How does a protein hold on to a helix lined with glutamates? Carboxylates are well solvated, and a binder that covers them must repay the lost water with opposite charges, hydrogen bonds and close packing. This is the problem posed by the bacterial septation protein SpoVG, at a site formed by an acidic helix and a neighboring strand and loop.

The target sequence is: MVNQNNGVEVLRLHRLSGESNLKAFCDVSFAGVFIVKGIKVVEGKNGLFVSMPSEKGKDGKWYNTAHPLTKEFRESLNEVVLQAYEEEK

The starting binder is a nanobody (VHH): QVQLVESGGGLVQAGGSLRLSCTASGRTSIIKRMAWFRQAPGKERDRVSAISRKDGRTWYHDSVKGRFTISRDNAKNTVYLQMNSLKPEDTAVYYCAAIDYGSGPRQGRTSYWGQGTQVTVSS

Predicted complex (target, then binder):
Amino acid sequence: MVNQNNGVEVLRLHRLSGESNLKAFCDVSFAGVFIVKGIKVVEGKNGLFVSMPSEKGKDGKWYNTAHPLTKEFRESLNEVVLQAYEEEK
Amino acid sequence: QVQLVESGGGLVQAGGSLRLSCTASGRTSIIKRMAWFRQAPGKERDRVSAISRKDGRTWYHDSVKGRFTISRDNAKNTVYLQMNSLKPEDTAVYYCAAIDYGSGPRQGRTSYWGQGTQVTVSS
């Protein structure tokens, strides 16, 4: 029994001060049983967006280490994280 | 894409009440959250209250908790802000915003704004 209508919950959000495009780090729980750390709120050209954790590959390119598999789930993730950012001081 | 029209602003004595309305039109299906902001002269625009379209969850800035109530009528694409026990420091232009959070990997939050409605609270 999971609150599976997305099951996405922000556990912690840490706002960053300064002039960087990186505005916050976020830890997010999925289905109450899985955590992804290092999710970010980033100011892009087209507004704030949610950036997934990533690592630099041997080719020098960045690869996500976690990401939503469906557009519907990504929308839910974006909504939950960005609403938490809007509400956090 | 989304147009917002606010109404209900005006002049009121301290301790009084006003009810603001904001009606959305256009591509309203993309809207996930509606919010009220306010901007006093010389200050930054501050978030006042918000309501989620899907489940009706509300949020209030601490400075207005207990005095302001946000509500919605989804059939009319309208949100309301009932403002009670008004104080001179509530004087501002109040803006309605509609928010889409995007569904793509780098789709950013998009906000649509009304033109604002003046609220003036006299002492």
């Amino acid at each position: 029994m999971v609150n599976q209508n997305n099951g996405v919950e922000v556990l912690r959000l840490h706002r960053l001060s300064g002039e960087s495009n990186l505005k916050a780090f976020c830890d997010v729980s999925f289905a109450g049983v899985f955590i992804v750390k290092g999710i970010k709120v980033v100011e892009g050209k087209n507004g704030l967006f949610v950036s997934m954790p990533s690592e630099k590959g041997k080719d020098g390119k960045w690869y996500n280490t976690a990401h939503p598999l469906t557009k519907e789930f990504r929308e839910s993730l974006n909504e939950v994280v960005l609403q938490a950012y809007e509400e956090e001081k | 894409q989304v147009q917002l029209v606010e109404s209900g602003g005006g002049l009121v004595q301290a301790g009084g009440s006003l009810r603001l309305s904001c009606t959305a039109s256009g591509r309203t299906s993309i809207i996930k959250r509606m919010a009220w902001f306010r901007q006093a002269p010389g200050k930054e625009r501050d978030r006042v209250s918000a309501i989620s379209r899907k489940d009706g969850r509300t949020w209030y800035h601490d400075s207005v908790k207990g005095r302001f109530t946000i509500s919605r009528d989804n059939a009319k694409n309208t949100v309301y802000l009932q403002m009670n026990s008004l104080k001179p420091e509530d004087t501002a232009v109040y803006y309605c915003a509609a928010i889409d959070y995007g569904s793509g990997p780098r789709q950013g939050r998009t906000s649509y704004w009304g033109q604002g409605t003046q609220v003036t609270v006299s002492s």

The structures here are computed rather than measured, so every effect on binding is a prediction too. Residues are numbered sequentially along each chain, not by an antibody scheme.

At the start, the nanobody's Lys32 and Arg33 in CDR1, Arg47 in the framework, Arg57 in CDR2 and Arg109 in CDR3 form salt bridges with target glutamates, while its Tyr101 lies along the helix. Each design is compared with the parent sequence, meaning the best one so far.

The first design combines Tyr101→His, Pro105→Lys and Arg109→Glu in CDR3. Tyr101 rests against target Asn78, Glu79, Leu82, Gln83 and Glu86, hydrogen bonding to the last, and Pro105 touches target Arg74. Arg109 pairs backbones with target Leu48 and forms a salt bridge with target Glu86. The set is predicted to diminish binding greatly. No reliable bound arrangement emerges. Charge reversal beside a glutamate and loss of the broad tyrosine contact are plausible causes, but they cannot be separated.

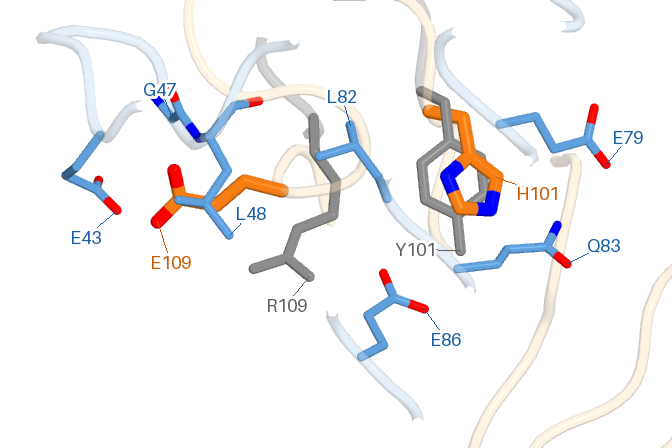
Tyr101→His and Arg109→Glu overlaid on the parent pose near target Leu48, Leu82 and Glu86, with old side chains gray, new ones orange and target residues blue. Throughout, dashed lines are the polar contacts of just the one model drawn; only those that persist from model to model count as bonds in the text.

Ala50→Phe enlarges a CDR2 residue that has no lasting contact with the target. This substitution is predicted to boost binding, and it enters the parent sequence. The ring lies against target Glu86 and Glu87. Binder Arg47 and Arg33 give up their packing on those residues, and Arg47 gains a hydrogen bond to the backbone of target Glu88. A glutamate has two methylene groups beneath its charge, and the ring probably exploits this nonpolar surface.

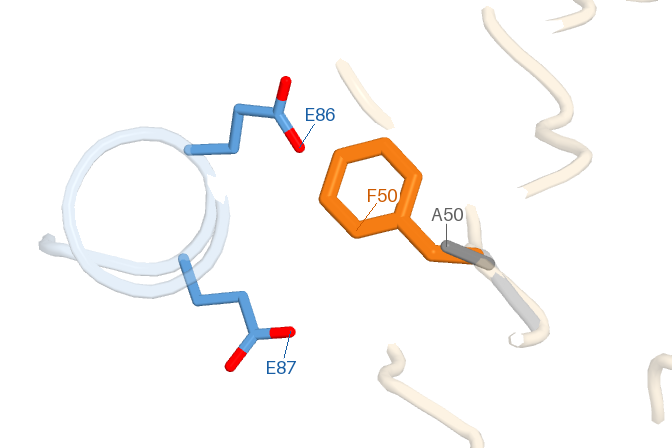
Ala50→Phe beside target Glu86 and Glu87.

Next come Ser103→Asn, Gln107→Glu and Gly108→Pro in CDR3. Ser103 contacts target Lys71 and Glu75, Gln107 grazes target Phe49 and Asn78, and Gly108 skims target Asn46 through Phe49. Predicted binding is essentially unchanged, so the parent stays. Asn103 meets target Arg74 and Glu75, Pro108 meets target Asn46 and Gly47, and Glu107 finds no steady partner. Gains may offset losses, such as the contact of binder Tyr101 with target Asn78.

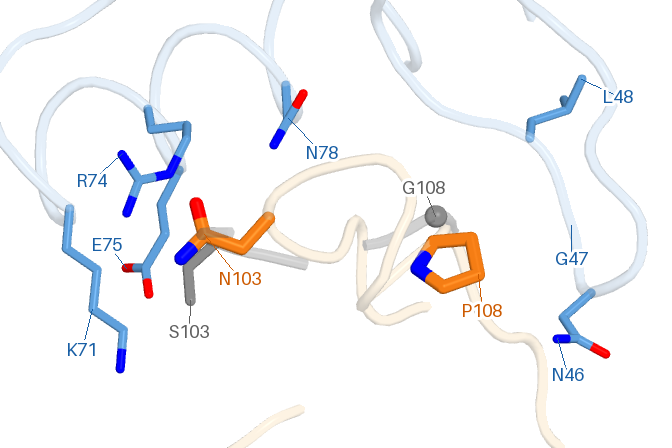
Ser103→Asn and Gly108→Pro with target Asn46, Gly47, Arg74 and Glu75.

Phe50→Ile exchanges the ring on target Glu86 and Glu87 for a branched aliphatic group. It is predicted to diminish binding sharply, and the nanobody can no longer be placed with confidence. Hydrophobicity alone seems insufficient here. A side chain that branches close to the backbone may fit poorly where either a flat ring or a small alanine is accommodated.

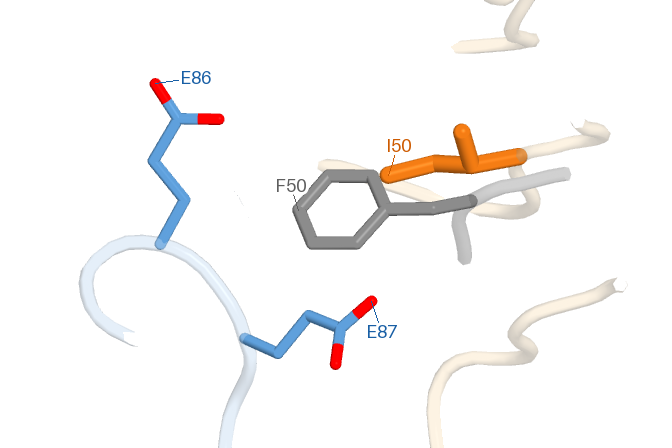
Phe50→Ile beside target Glu86 and Glu87.

Lys54→Ser shortens a CDR2 residue that only brushes target Asn5. The change is predicted to diminish binding. Ser54 has no regular contact, and binder Arg109 adds packing against target Glu86, neither of which explains the result well. The lysine's charge may attract the acidic target from a distance.

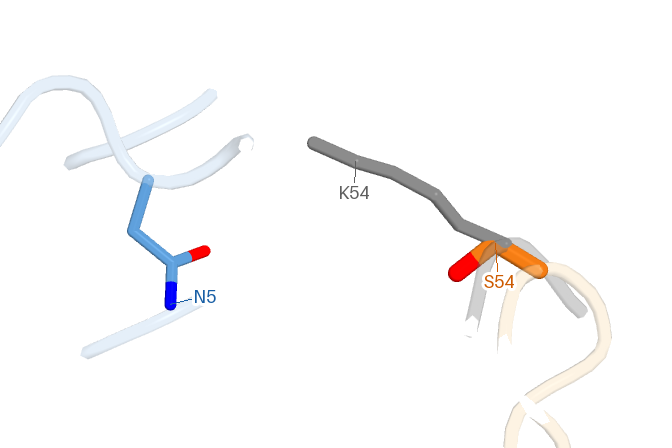
Lys54→Ser near target Asn5.

Another design pairs Lys32→Ser in CDR1 with Gly104→Ser in CDR3. In the parent, Lys32 leans on target Glu79, and Gly104 lightly touches target Arg74 and Asn78. Together they are predicted to diminish binding severely, leaving no dependable model of the complex. Removing a positive charge near the helix could be responsible, as could restricting a flexible glycine.

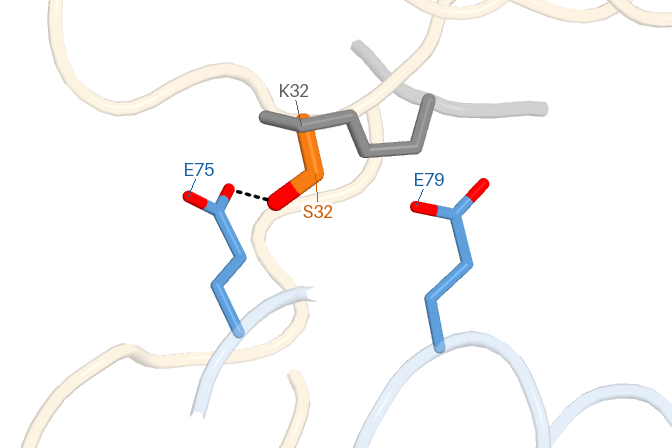
Lys32→Ser with target Glu75 and Glu79.

Phe50→Tyr adds a hydroxyl to the ring covering target Glu86 and Glu87, while Ser111→His alters a CDR3 residue with no stable target contact. The pair is predicted to boost binding, and both are carried forward. Tyr50 packs against target Glu86 alone, and His111 makes no steady contact. The contacts do not account for the gain, and neither substitution can claim it individually.

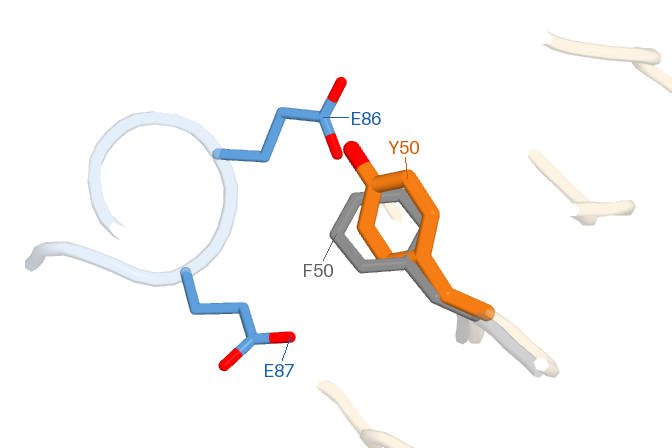
Phe50→Tyr beside target Glu86 and Glu87.

Tyr50→Asn replaces the ring on target Glu86 with a small amide. This is predicted to diminish binding by a wide margin. Asn50 hydrogen bonds to target Gln83, but binder Arg33 trades its salt bridges with target Glu86 and Glu87 for one with Glu79, and binder Lys32 moves from target Glu79 to Glu75. The new polar contacts apparently cannot repay the lost packing and rearranged charge pairs.

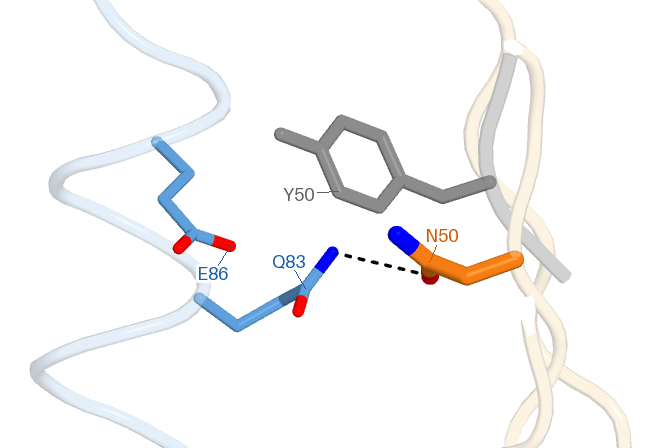
Tyr50→Asn with target Gln83 and Glu86.

Ser103→Asn and Gly108→Pro now appear as a pair, replacing the serine against target Lys71 and Glu75 and the glycine skirting target Asn46 through Phe49. Binding is predicted to stay about level, and neither is kept. Asn103 retains the serine's partners, and Pro108 rests on target Asn46 and Gly47. Binder Lys32 gains a salt bridge to target Glu75, but binder Asp100 also approaches that carboxylate, and binder Arg57 loses its hydrogen bond to target Gln83. These effects may cancel.

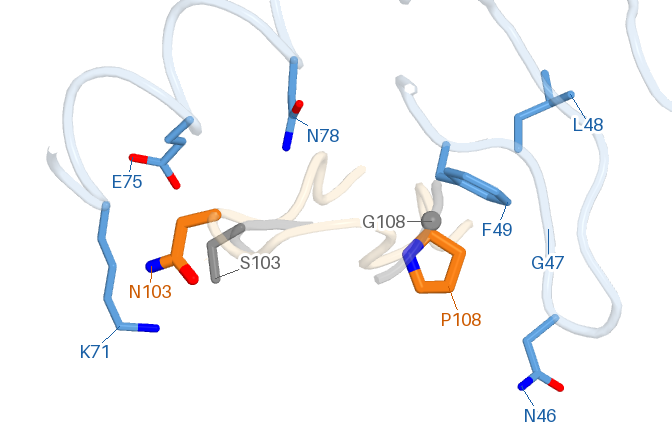
Ser103→Asn and Gly108→Pro with target Asn46, Gly47, Lys71 and Glu75.

Lys32→His, Arg57→Tyr and Gly108→Asp involve all three CDRs. Lys32 contacts target Glu79, Arg57 bonds to target Gln83 and pairs with Glu87, and Gly108 lies at the edge of the target's loop and strand. The combination is predicted to diminish binding strongly, with no trustworthy pose. Removing two positive charges and adding a negative one probably suits this acidic site poorly, though the individual costs are unknown.

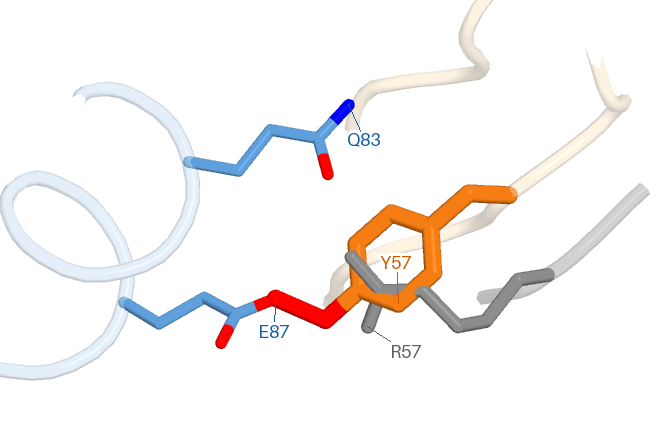
Arg57→Tyr with target Gln83 and Glu87.

Consider Tyr101→Ile, Gly104→Tyr and Pro105→Ala. Tyr101 spans target Glu79, Leu82, Gln83 and Glu86, Gly104 grazes target Arg74 and Asn78, and Pro105 sits against that same arginine. This design is predicted to diminish binding drastically, and its placement is too uncertain to assign contacts. Isoleucine cannot reproduce the tyrosine's hydrogen bond, and replacing both glycine and proline may reshape the loop.

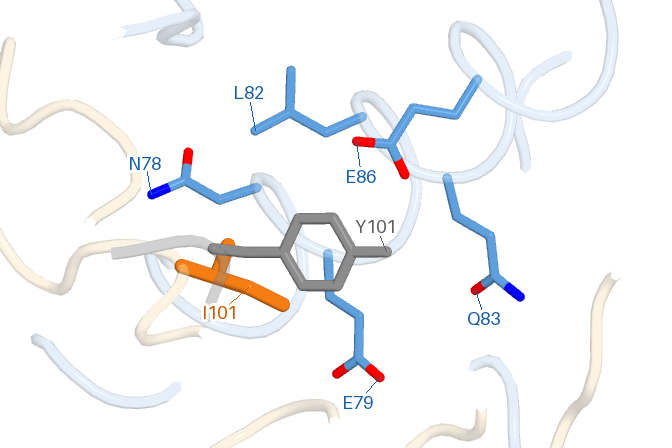
Tyr101→Ile with target Glu79, Leu82, Gln83 and Glu86.

Within CDR2, Tyr50→Ala removes the ring from target Glu86, and Asp55→Asn neutralizes a residue lacking a steady partner. The two are predicted to diminish binding. Asn55 reaches target Gln4, but Ala50 makes no lasting contact, and binder Arg47 loses its hydrogen bonds to the backbone of target Glu86 and Glu88. Given the earlier comparison of alanine with phenylalanine, the missing ring is the likelier cause.

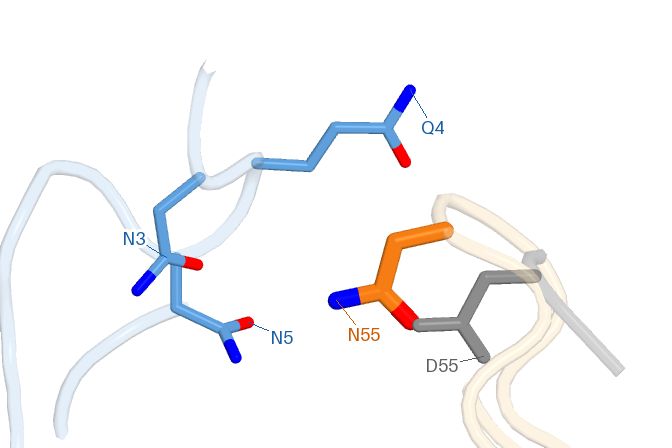
Asp55→Asn near target Asn3, Gln4 and Asn5.

Tyr50→Phe is then combined with Ser103→Asn and Gly108→Pro. The old residues touch, respectively, target Glu86, target Lys71 and Glu75, and, faintly, target Asn46 through Phe49. Little change in binding is predicted, and the parent is retained. Phe50 covers target Glu86 and Glu87, Asn103 keeps the serine's contacts, and Pro108 meets target Asn46 and Gly47. Since the same CDR3 pair is also neutral alongside Tyr50, the hydroxyl appears dispensable.

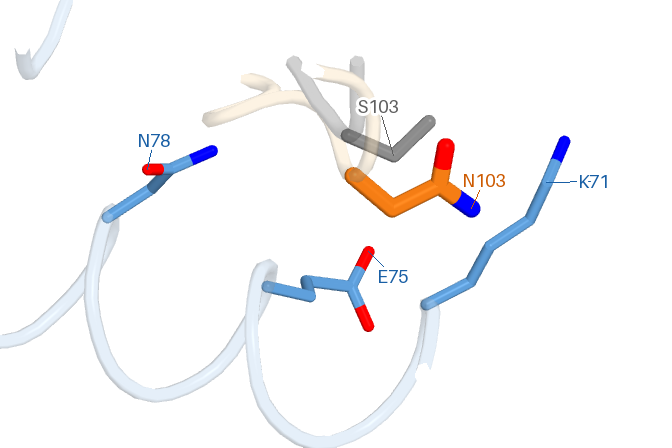
Ser103→Asn with target Lys71, Glu75 and Asn78.

Tyr101→Glu, Gly102→Asn and Pro105→Leu alter the stretch of CDR3 facing the helix. Tyr101 lies across target Leu82 and its neighbors, the Gly102 backbone hydrogen bonds to target Asn78, and Pro105 contacts target Arg74. The trio is predicted to diminish binding greatly, and no convincing complex results. A carboxylate placed between target Glu79 and Glu86 is likely to be repelled, although the other substitutions may contribute.

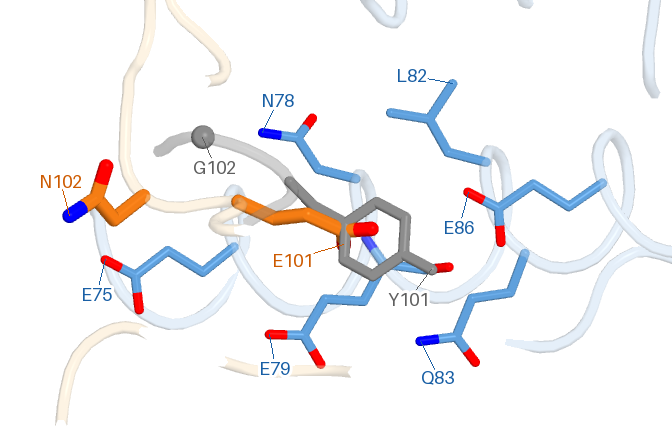
Tyr101→Glu and Gly102→Asn overlaid on the parent pose near target Asn78, Glu79, Leu82 and Glu86.

Gly108→Pro on its own changes the residue that brushes target Asn46 through Phe49. Predicted binding holds roughly steady, so the proline is not adopted. It again packs against target Asn46 and Gly47, and binder Lys32 pairs with target Glu75, but binder Arg47 and Arg57 each lose a hydrogen bond. Proline seems to be tolerated without offering a net advantage.

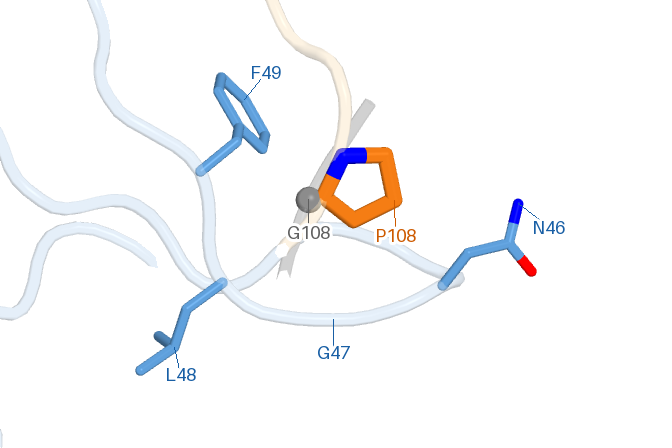
Gly108→Pro beside target Asn46, Gly47, Leu48 and Phe49.

The next design joins Tyr50→Phe with Asp100→Asn and Gly108→Tyr in CDR3. Tyr50 rests on target Glu86, Asp100 has no consistent contact, and Gly108 scarcely reaches the target's loop and strand. This set is predicted to boost binding, and all three enter the parent sequence. Phe50 covers target Glu86 and Glu87, and Tyr108 lies on target Asn46, Gly47 and Phe49. Binder Gln107 takes over from Pro105 against target Arg74, while binder Gly102 loses its bond to target Asn78. Asn100 has no steady partner, but it removes a charge that approaches target Glu75 in several models. Added packing and reduced repulsion are both possible explanations.

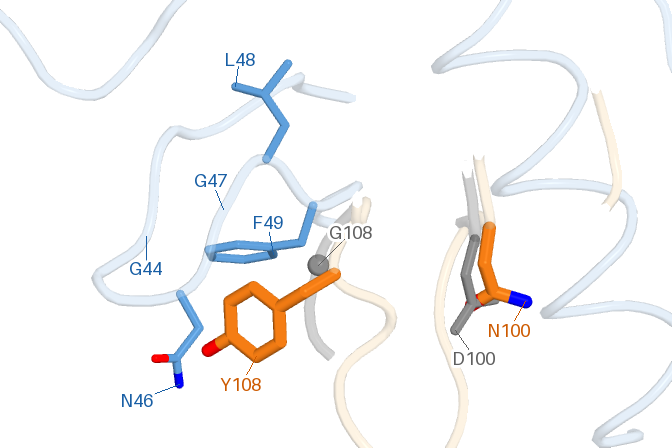
Gly108→Tyr and Asp100→Asn, shown with target Asn46, Gly47 and Phe49.

Phe50→Ala, Gln107→Glu and Tyr108→Gly are made together. Phe50 contacts target Glu86 and Glu87, Gln107 touches target Arg74 and hydrogen bonds to Asn78, and Tyr108 covers target Asn46, Gly47 and Phe49. Binding is predicted to remain about the same, and the parent stands. Ala50 loses contact and Glu107 only grazes target Asn46, but the nanobody shifts. Its Gly108 forms a backbone hydrogen bond with target Asn46, its Ser52 bonds to target Gln83, and its Arg33 and Arg47 pack against target Glu87 and Glu86. This rearrangement may compensate for both rings, so a side chain's value appears to depend on its context.

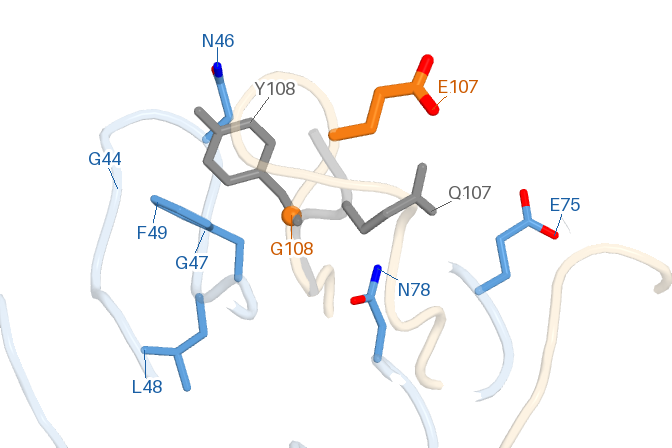
Tyr108→Gly and Gln107→Glu with target Asn46, Phe49 and Asn78.

The best design overall carries Ala50→Phe, Asp100→Asn, Gly108→Tyr and Ser111→His. Together these are predicted to boost binding greatly over the start, and the interface is modeled with confidence.

Its sequence is: QVQLVESGGGLVQAGGSLRLSCTASGRTSIIKRMAWFRQAPGKERDRVSFISRKDGRTWYHDSVKGRFTISRDNAKNTVYLQMNSLKPEDTAVYYCAAINYGSGPRQYRTHYWGQGTQVTVSS

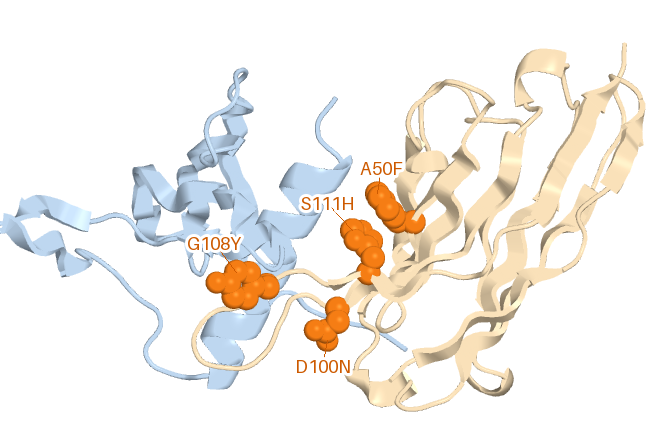
The final complex, with the target pale blue, the binder pale orange and side chains that differ from the start as orange spheres.

The predictions favor a binder that surrounds this acidic helix with positive side chains. Binder Arg33, Arg57 and Arg109 supply salt bridges to target Glu86 and Glu87, binder Arg47 bonds to the nearby backbone, and binder Lys32 rests on target Glu79. Even the nanobody's peripheral Lys54 is preferred to serine. Its Asp62 has a positive partner in target Lys89, and its Gln107 offers an amide to target Asn78.

Among those charges, the models favor aromatic packing. Binder Tyr101 makes the broadest contact with the helix, though it is never replaced alone. Binder position 50 does best with Phe or Tyr, and position 108 accepts Tyr against the target's loop and strand, although one shifted pose manages without either ring. The predictions argue against Ile or Asn at binder position 50, against combinations that strip positive charge from the interface, and against replacing the binder's Tyr101 together with its CDR3 neighbors.